Designing a nanobody against TusB

The target is the sulfurtransferase complex subunit TusB from a Theionarchaea archaeon.

Target sequence: MLYIVNKSPYSSHSLESCLKIAKEGDSVLLIEDGVLGVSHELVSKTQEKGISVYVLEADAHARGIQSPIPVVDYGGFVDLVAADGVVTWS

Starting nanobody, numbered sequentially along the chain: QVQLQESGGGLVQAGGSLRLSCAASGTLTNSLLDGWYRQAPGKEREFVAAIDRYGYINYADSVKGRFTISRDNAKNTVYLQMNSLKPEDTAVYYCAVLDLDEEDLKITLYWGQGTQVTVSS

A model of the two together, with the target as the first chain:
């Protein structure tokens, strides 16, 4: 399952709520303001559960963020959505 | 429902130009990304260009400097200006839209029907 989080964990519970449902082998993609959370402790906790966490490169770049976690470009974004069941958390 | 309609394809000599358009019919509630993909015979579909709802743009390396993506939000239309065309650009070009319906919290990927671009040497 691919979960897309578009809200910052500093102003929204979206990522925290996603963690309650996401399982080992699932993926999370941070987009838009969700990329502000690349260093948030919830991301590390997500990764410790065996969940892959990615950042949309364009949104990180637009916000001046140097991501410590793997990035995907727009092609990768569309490919992830096309290949998997998708749930958005806002 | 959203339907995407591409136009502007055709036959052109190498070095020529074409402008593709992708018009959305129906209601788009919140497009995250508008983009172009292409597929040549016997090859996998490949990314060409995309623009997000904040205006950030990404191009495939093979088209940088030759293609320009743009969007007219008033017309719900995305354009791909293709200059300095090469035989290698011959493909069916598909527009793609990632739409977010914030009321339903669903992302939907829409594809157009495709438009043929043929570049003769």
């Amino acid at each position: 399952m691919l979960y897309i989080v578009n809200k910052s964990p500093y102003s929204s519970h979206s990522l925290e709520s996603c963690l309650k449902i996401a399982k080992e082998g699932d993926s999370v993609l941070l987009i838009e303001d969700g990329v502000l959370g690349v260093s948030h402790e919830l991301v590390s906790k997500t990764q410790e559960k065996g969940i892959s966490v990615y950042v949309l490169e364009a949104d990180a770049h637009a916000r001046g963020i140097q991501s410590p976690i793997p990035v995907v470009d727009y092609g990768g974004f569309v490919d992830l959505v096309a290949a998997d069941g998708v749930v958005t958390w806002s | 429902q959203v339907q995407l309609q591409e136009s502007g394809g055709g036959l052109v000599q190498a070095g020529g130009s074409l402008r593709l358009s992708c018009a959305a019919s129906g209601t788009l509630t919140n497009s995250l990304l508008d983009g172009w993909y292409r597929q040549a015979p016997g090859k996998e579909r490949e990314f060409v260009a995309a623009i997000d709802r904040y205006g950030y743009i990404n191009y495939a390396d093979s088209v940088k400097g030759r293609f320009t993506i743009s969007r007219d939000n008033a017309k719900n239309t995305v354009y791909l200006q293709m200059n300095s065309l090469k035989p290698e650009d011959t493909a069916v070009y598909y527009c793609a839209v990632l739409d977010l319906d914030e009321e339903d919290l669903k992302i939907t990927l829409y594809w157009g029907q495709g438009t043929q671009v043929t570049v003769s040497s």

All structures and outcomes here are computed, so verdicts on binding describe predicted interface quality and rest on no experiment.

1. Problem: With the starting nanobody as the reference, what follows from the swaps Arg53→Tyr and Asn58→Ile in CDR2 and Ile107→His in CDR3? Solution: The design is expected to be a weaker binder. In the reference, Arg53 forms a salt bridge with target Glu32, Asn58 rests against target Tyr74, and Ile107 meets target Ile4. The variant cannot be placed reliably, so its contacts are unknown. Losing a charge pair and putting a polar ring beside a hydrophobic residue are both plausible costs.

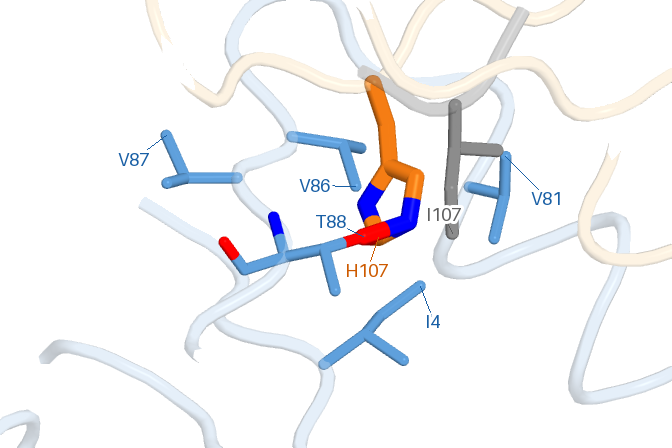
Ile107→His near target Ile4, Val81 and Thr88, with the old side chain gray, the new one orange and target residues blue. Here and below, any dashes link polar atoms that lie close in one sampled model; the text counts only contacts that most of the models share.

2. Problem: Suppose we introduce three aromatic rings, with Ala50→Phe in CDR2 and Leu100→Tyr and Leu109→Tyr in CDR3. What happens? Solution: The calculation disfavors this design. Ala50 originally sits against target Tyr74, Leu100 grazes target Asn6 and Thr88, and Leu109 covers target Val78, Val81 and Ala82. No dependable arrangement emerges afterward. The rings may crowd sites that suit smaller side chains, though we cannot say which is responsible.

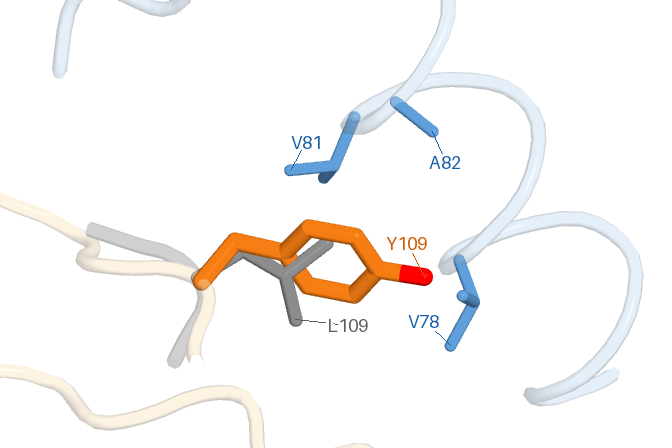
Leu109→Tyr beside target Val78, Val81 and Ala82.

3. Problem: What do Leu105→Pro and Ile107→Val do in CDR3? Solution: The design is about level with the reference, which stays. Val107 keeps isoleucine's contact with target Ile4, while Pro105 only brushes target Ser90, where leucine sat snugly. Binder Tyr56 also trades target His61 for Ala62. A shorter hydrophobic side chain at 107 seems adequate in this setting.

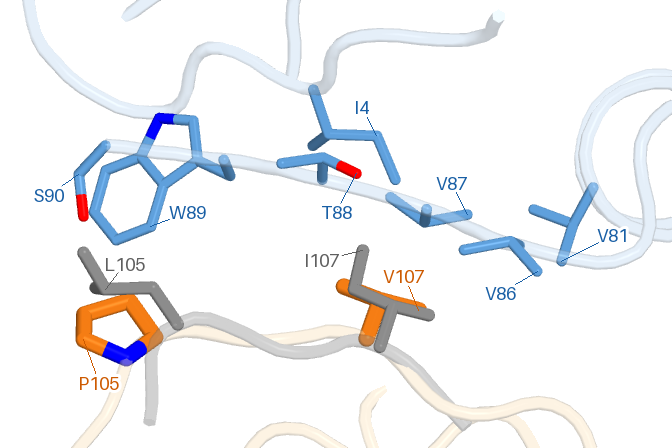
Ile107→Val and Leu105→Pro near target Ile4, Thr88 and Ser90.

4. Problem: How does CDR3 respond to Leu98→Met, Glu102→Ser and Ile107→Ser? Solution: The result is inferior by the score. Leu98 normally lies against target Phe77, Val78 and Val81, and Ile107 against target Ile4, while Glu102 has no lasting partner. The new complex is too uncertain to read. One reasonable guess is that small, polar serine at 107 leaves hydrophobic surface uncovered.

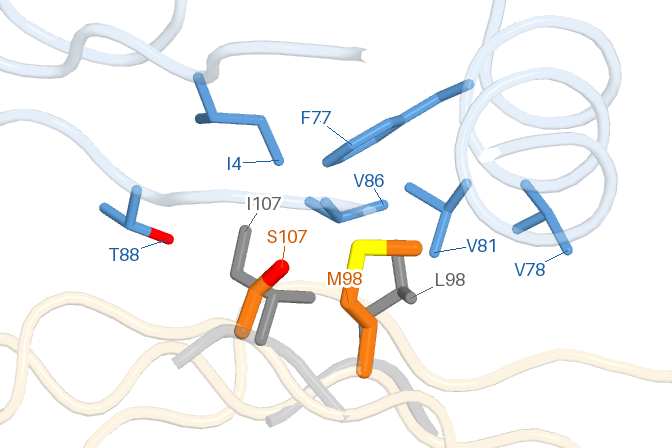
Leu98→Met and Ile107→Ser with target Ile4, Phe77, Val78 and Val81.

5. Problem: And if that loop instead takes Leu98→Val, Glu102→Tyr and Leu105→Thr? Solution: Predicted binding is essentially unchanged, and the swaps are set aside. Val98 still reaches target Phe77 but loses Val78 and Val81, and Thr105 only skims target Thr88 and Ser90. Meanwhile, Tyr102 gives a previously idle position a hydrogen bond to target Glu32. That gain may offset the lost packing.

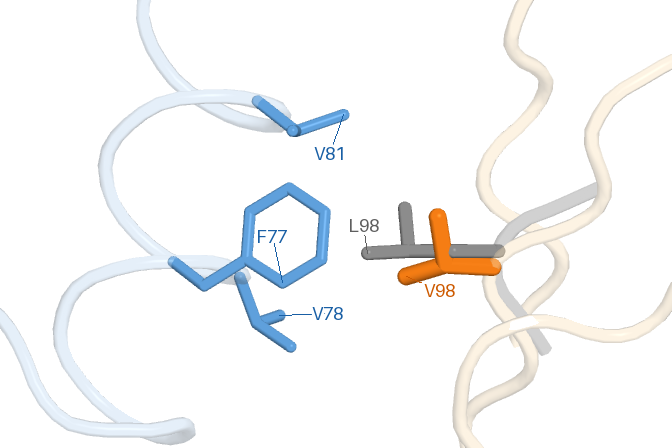
Leu98→Val facing target Phe77, Val78 and Val81.

6. Problem: What would you expect from Leu33→Ile in CDR1 together with Leu98→Phe in CDR3? Solution: This design is expected to be a much stronger binder, and it becomes the reference. Ile33 keeps the contact with target Tyr74 and adds Phe77. Phe98 meets target Phe77, Val78 and Val81 just as leucine did, but its broad ring may fill this hydrophobic patch better. Elsewhere, binder Leu105 gains a backbone-to-backbone hydrogen bond with target Thr88, while binder Tyr37 and Asp52 lose hydrogen bonds to target Gly75 and Tyr74, respectively. The credit belongs to the pair of swaps.

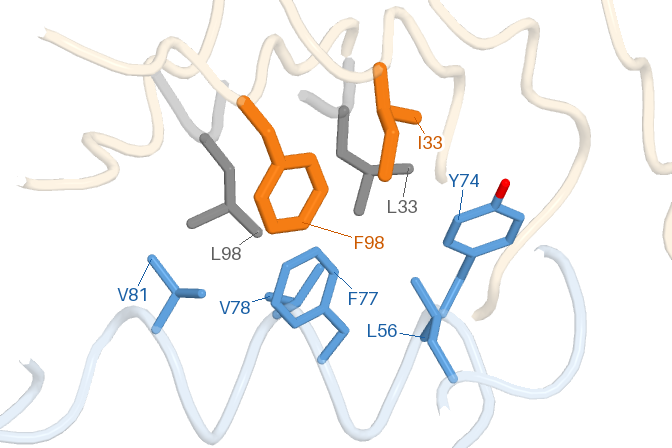
Leu98→Phe and Leu33→Ile with target Tyr74, Phe77, Val78 and Val81.

7. Problem: From this reference, where do Tyr56→Trp in CDR2 and Ile107→Tyr in CDR3 lead? Solution: The design is strongly disfavored by the calculation. Before the swaps, Tyr56 leans on target Ala62, and Ile107 nestles against target Ile4 and Val81. Afterward, the nanobody has no trustworthy placement. Both replacements are larger, so crowding at either site is possible.

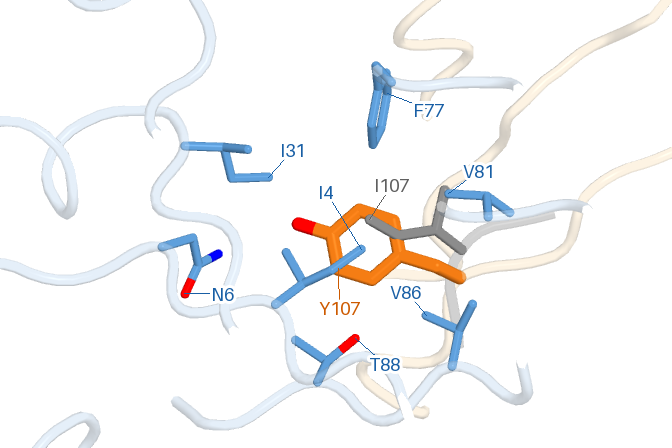
Ile107→Tyr among target Ile4, Phe77, Val81 and Thr88.

8. Problem: What happens when Phe98→Leu accompanies Leu105→Pro in CDR3? Solution: A far weaker binder is expected. The swaps remove the ring lying on target Phe77, Val78 and Val81 and alter the residue whose backbone pairs with target Thr88. Proline lacks a backbone NH and could disturb that pairing, which was absent from the reference when design 3 tolerated it. With no reliable structure, this remains conjecture.

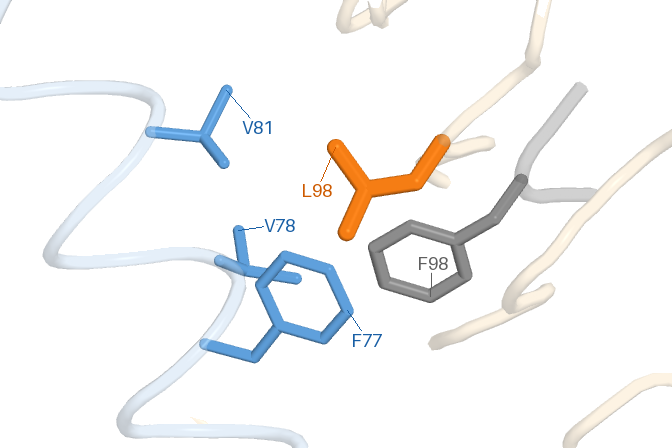
Phe98→Leu beside target Phe77, Val78 and Val81.

9. Problem: How does Phe98→Leu fare with Leu105→Gln as its partner? Solution: It too is far inferior by the score. The same contacts with the target's helix and Thr88 are at stake, and again the new ones cannot be established. Glutamine retains its backbone NH, however, so proline's peculiarity cannot explain both results. Suspicion falls on the shared loss of Phe98.

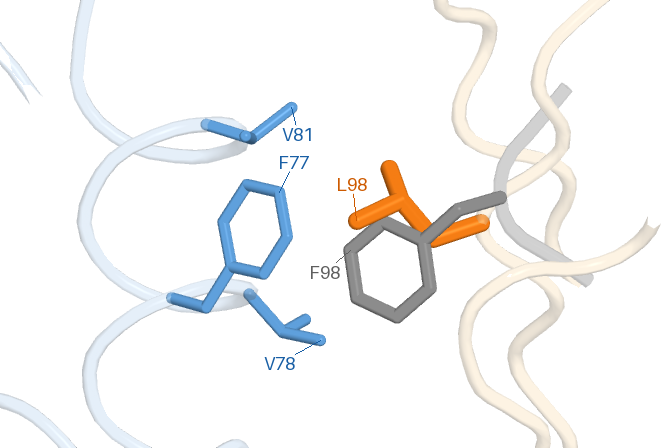
Phe98→Leu in this design, with target Phe77, Val78 and Val81.

10. Problem: What about Leu32→Asn in CDR1, combined with Phe98→Leu and Ile107→Val? Solution: The calculation heavily disfavors the combination. The nanobody shifts, and Leu98 holds only target Phe77, while Val107 keeps target Ile4 but loses Val81. Asn32 gives up leucine's faint contact with target Ile31 and Glu32. Binder Leu105 now rests against target Asn6 and Thr88 but loses its backbone pairing. Shrinking both 98 and 107 probably leaves the hydrophobic patch underfilled.

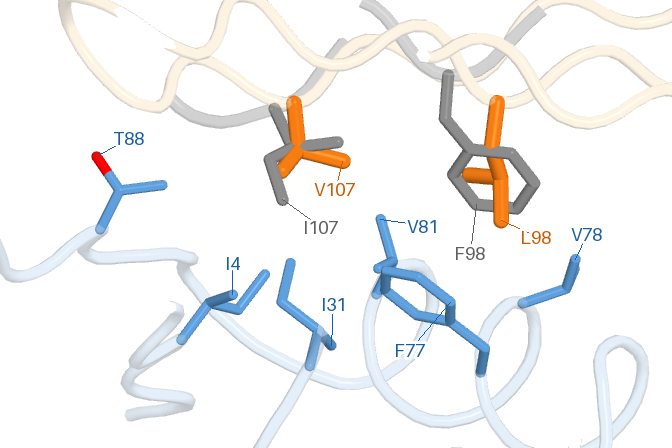
Ile107→Val and Phe98→Leu near target Ile4, Phe77, Val78 and Val81.

11. Problem: Consider Asn58→Ser in CDR2, with Asp104→Glu and Leu105→Glu in CDR3. Which way does the prediction go? Solution: The design is superior by the score and becomes the reference. Ser58 touches target Tyr74 as asparagine did, position 104 still has no steady partner, and Glu105 preserves the backbone pairing with target Thr88. These contacts do not explain the gain, though they show that the pairing needs no leucine side chain.

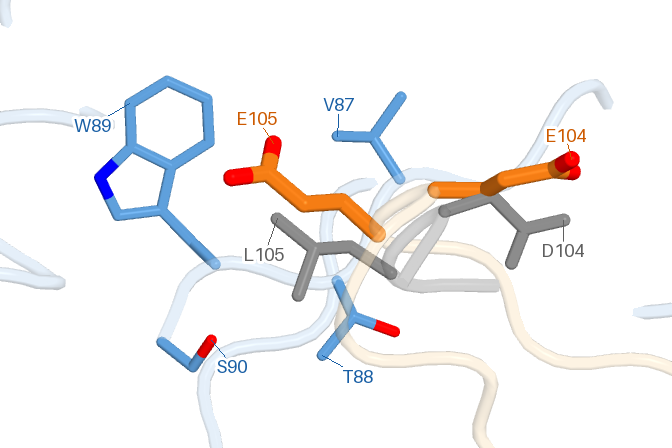
Leu105→Glu and Asp104→Glu alongside target Val87, Thr88, Trp89 and Ser90.

12. Problem: What comes of one swap in each CDR, namely Leu32→Asn, Tyr54→Gln and Ile107→Leu? Solution: The calculation favors this design, making it the new reference. Position 107 moves from target Ile4 to Phe77 and Val81. Asn32 loses leucine's light contacts, Gln54 leaves target Glu32 and just reaches Arg63, and binder Ile33 lets go of target Phe77. Leucine branches farther from the backbone than isoleucine and may fit the helix better, but its effect is not isolated.

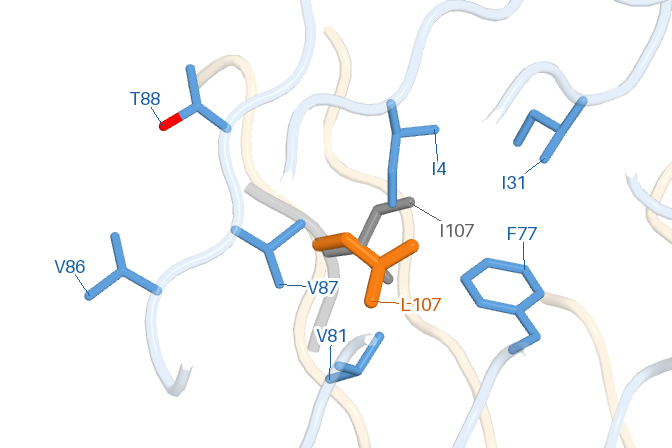
Ile107→Leu among target Ile4, Phe77 and Val81.

13. Problem: How do Tyr56→Ala in CDR2 and Glu102→Lys and Leu109→Val in CDR3 compare with this reference? Solution: The design is expected to be a much weaker binder. Two swaps shorten side chains that touch the target, Tyr56 at target Ala62 and Leu109 at target Val78 and Val81. The third reverses a charge near target Asn6. Lost packing or altered electrostatics could be responsible, but the modelled complex is too uncertain to tell.

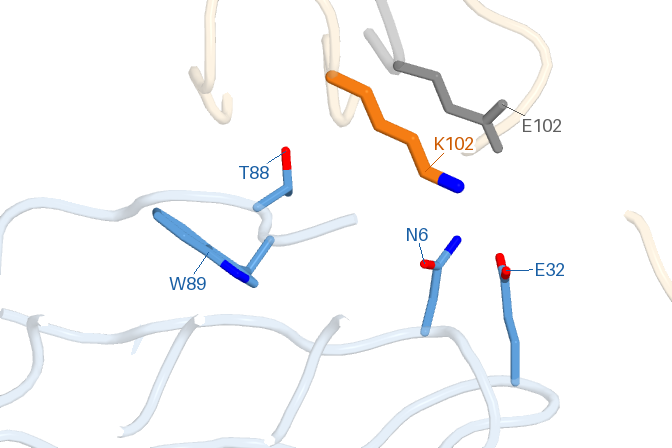
Glu102→Lys near target Asn6, Glu32, Thr88 and Trp89.

14. Problem: What is the effect of Glu102→Leu with Leu107→Ile in CDR3? Solution: The design is far inferior by the score. Leu102 settles against target Asn6 and Thr88, where glutamate only grazed Asn6, but position 107 abandons target Phe77 and Val81 for Thr88. The nanobody shifts, breaking Arg53's salt bridge to target Glu32 and Leu109's contact with target Val81. Gains elsewhere, including a hydrogen bond from binder Asp52 to target Tyr74, apparently cannot compensate.

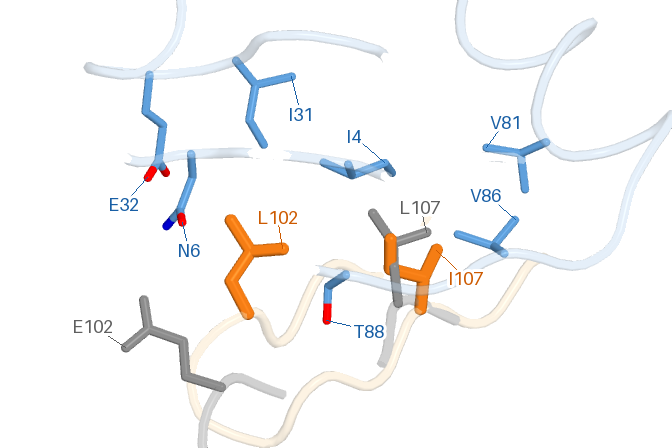
Leu107→Ile and Glu102→Leu with target Asn6, Glu32, Val81 and Thr88.

15. Problem: What if CDR3 receives Phe98→Lys, Lys106→Ile and Leu107→Trp? Solution: The calculation disfavors it by a wide margin. In the reference, Phe98 and Leu107 together cover target Phe77, Val78 and Val81, while Lys106 makes no persistent contact. The variant finds no convincing position. Burying a charge at 98 would probably be costly, and tryptophan may be too bulky at 107.

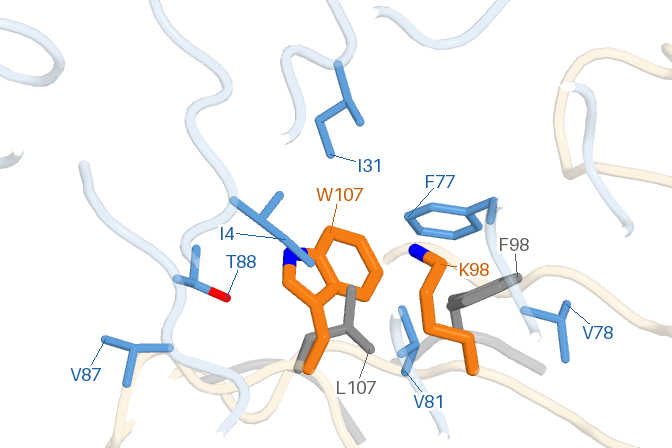
Leu107→Trp and Phe98→Lys facing target Phe77, Val78 and Val81.

16. Problem: Where do the CDR3 swaps Asp101→His, Glu102→Gln and Leu109→Ile take us? Solution: A far weaker binder is expected. Position 101 remains without a steady partner, and Gln102 adds only glancing contacts with target Glu32 and Ser90. Ile109 keeps target Val81 but loses Val78. Binder Asp52 gains a hydrogen bond to target Tyr74, while binder Arg53 and Tyr56 part from target Glu32 and Ala62. As in design 14, losing the salt bridge and some helix packing may outweigh the gain.

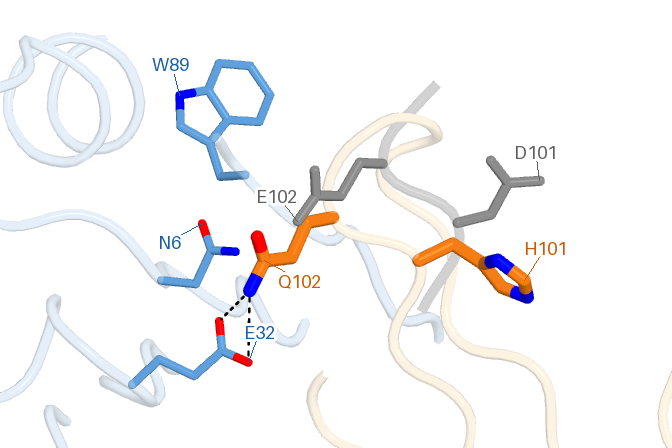
Glu102→Gln and Asp101→His near target Asn6, Glu32 and Trp89.

The best overall is design 12, which is far superior to the start by the score and has a confidently predicted interface. It carries Leu32→Asn, Leu33→Ile, Tyr54→Gln, Asn58→Ser, Leu98→Phe, Asp104→Glu, Leu105→Glu and Ile107→Leu.

Final sequence: QVQLQESGGGLVQAGGSLRLSCAASGTLTNSNIDGWYRQAPGKEREFVAAIDRQGYISYADSVKGRFTISRDNAKNTVYLQMNSLKPEDTAVYYCAVFDLDEEEEKLTLYWGQGTQVTVSS

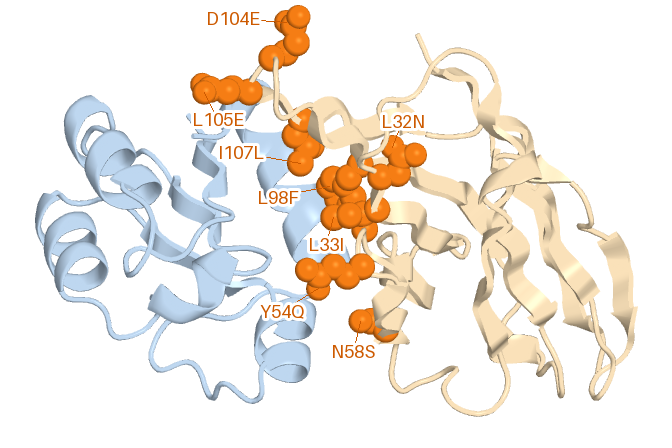
The whole final complex, with the target pale blue, the binder pale orange and side chains that differ from the start as orange spheres.

So what does TusB want from a binder? The predictions favor close hydrophobic coverage of target Phe77, Val78 and Val81, supplied by phenylalanine at binder position 98, leucines at 107 and 109, and framework Trp111. They also favor surrounding target Tyr74 with the binder's aliphatic Ile33, aromatic Tyr37 and Phe47, and small Ala50 and Ser58. Around this core, binder Arg45 and Arg53 provide positive partners for target Asp79 and Glu32, and binder Tyr56 lays a ring against target Ala62. Polar side chains are accommodated at binder positions 32, 54 and 105.

Because every design combines swaps, the cautions are inferences. The predictions argue against giving up Phe98, placing polar or bulky aromatic residues at 107, reshaping Tyr56 or Leu109, and accepting new contacts at the price of both helix packing and the Arg53 salt bridge.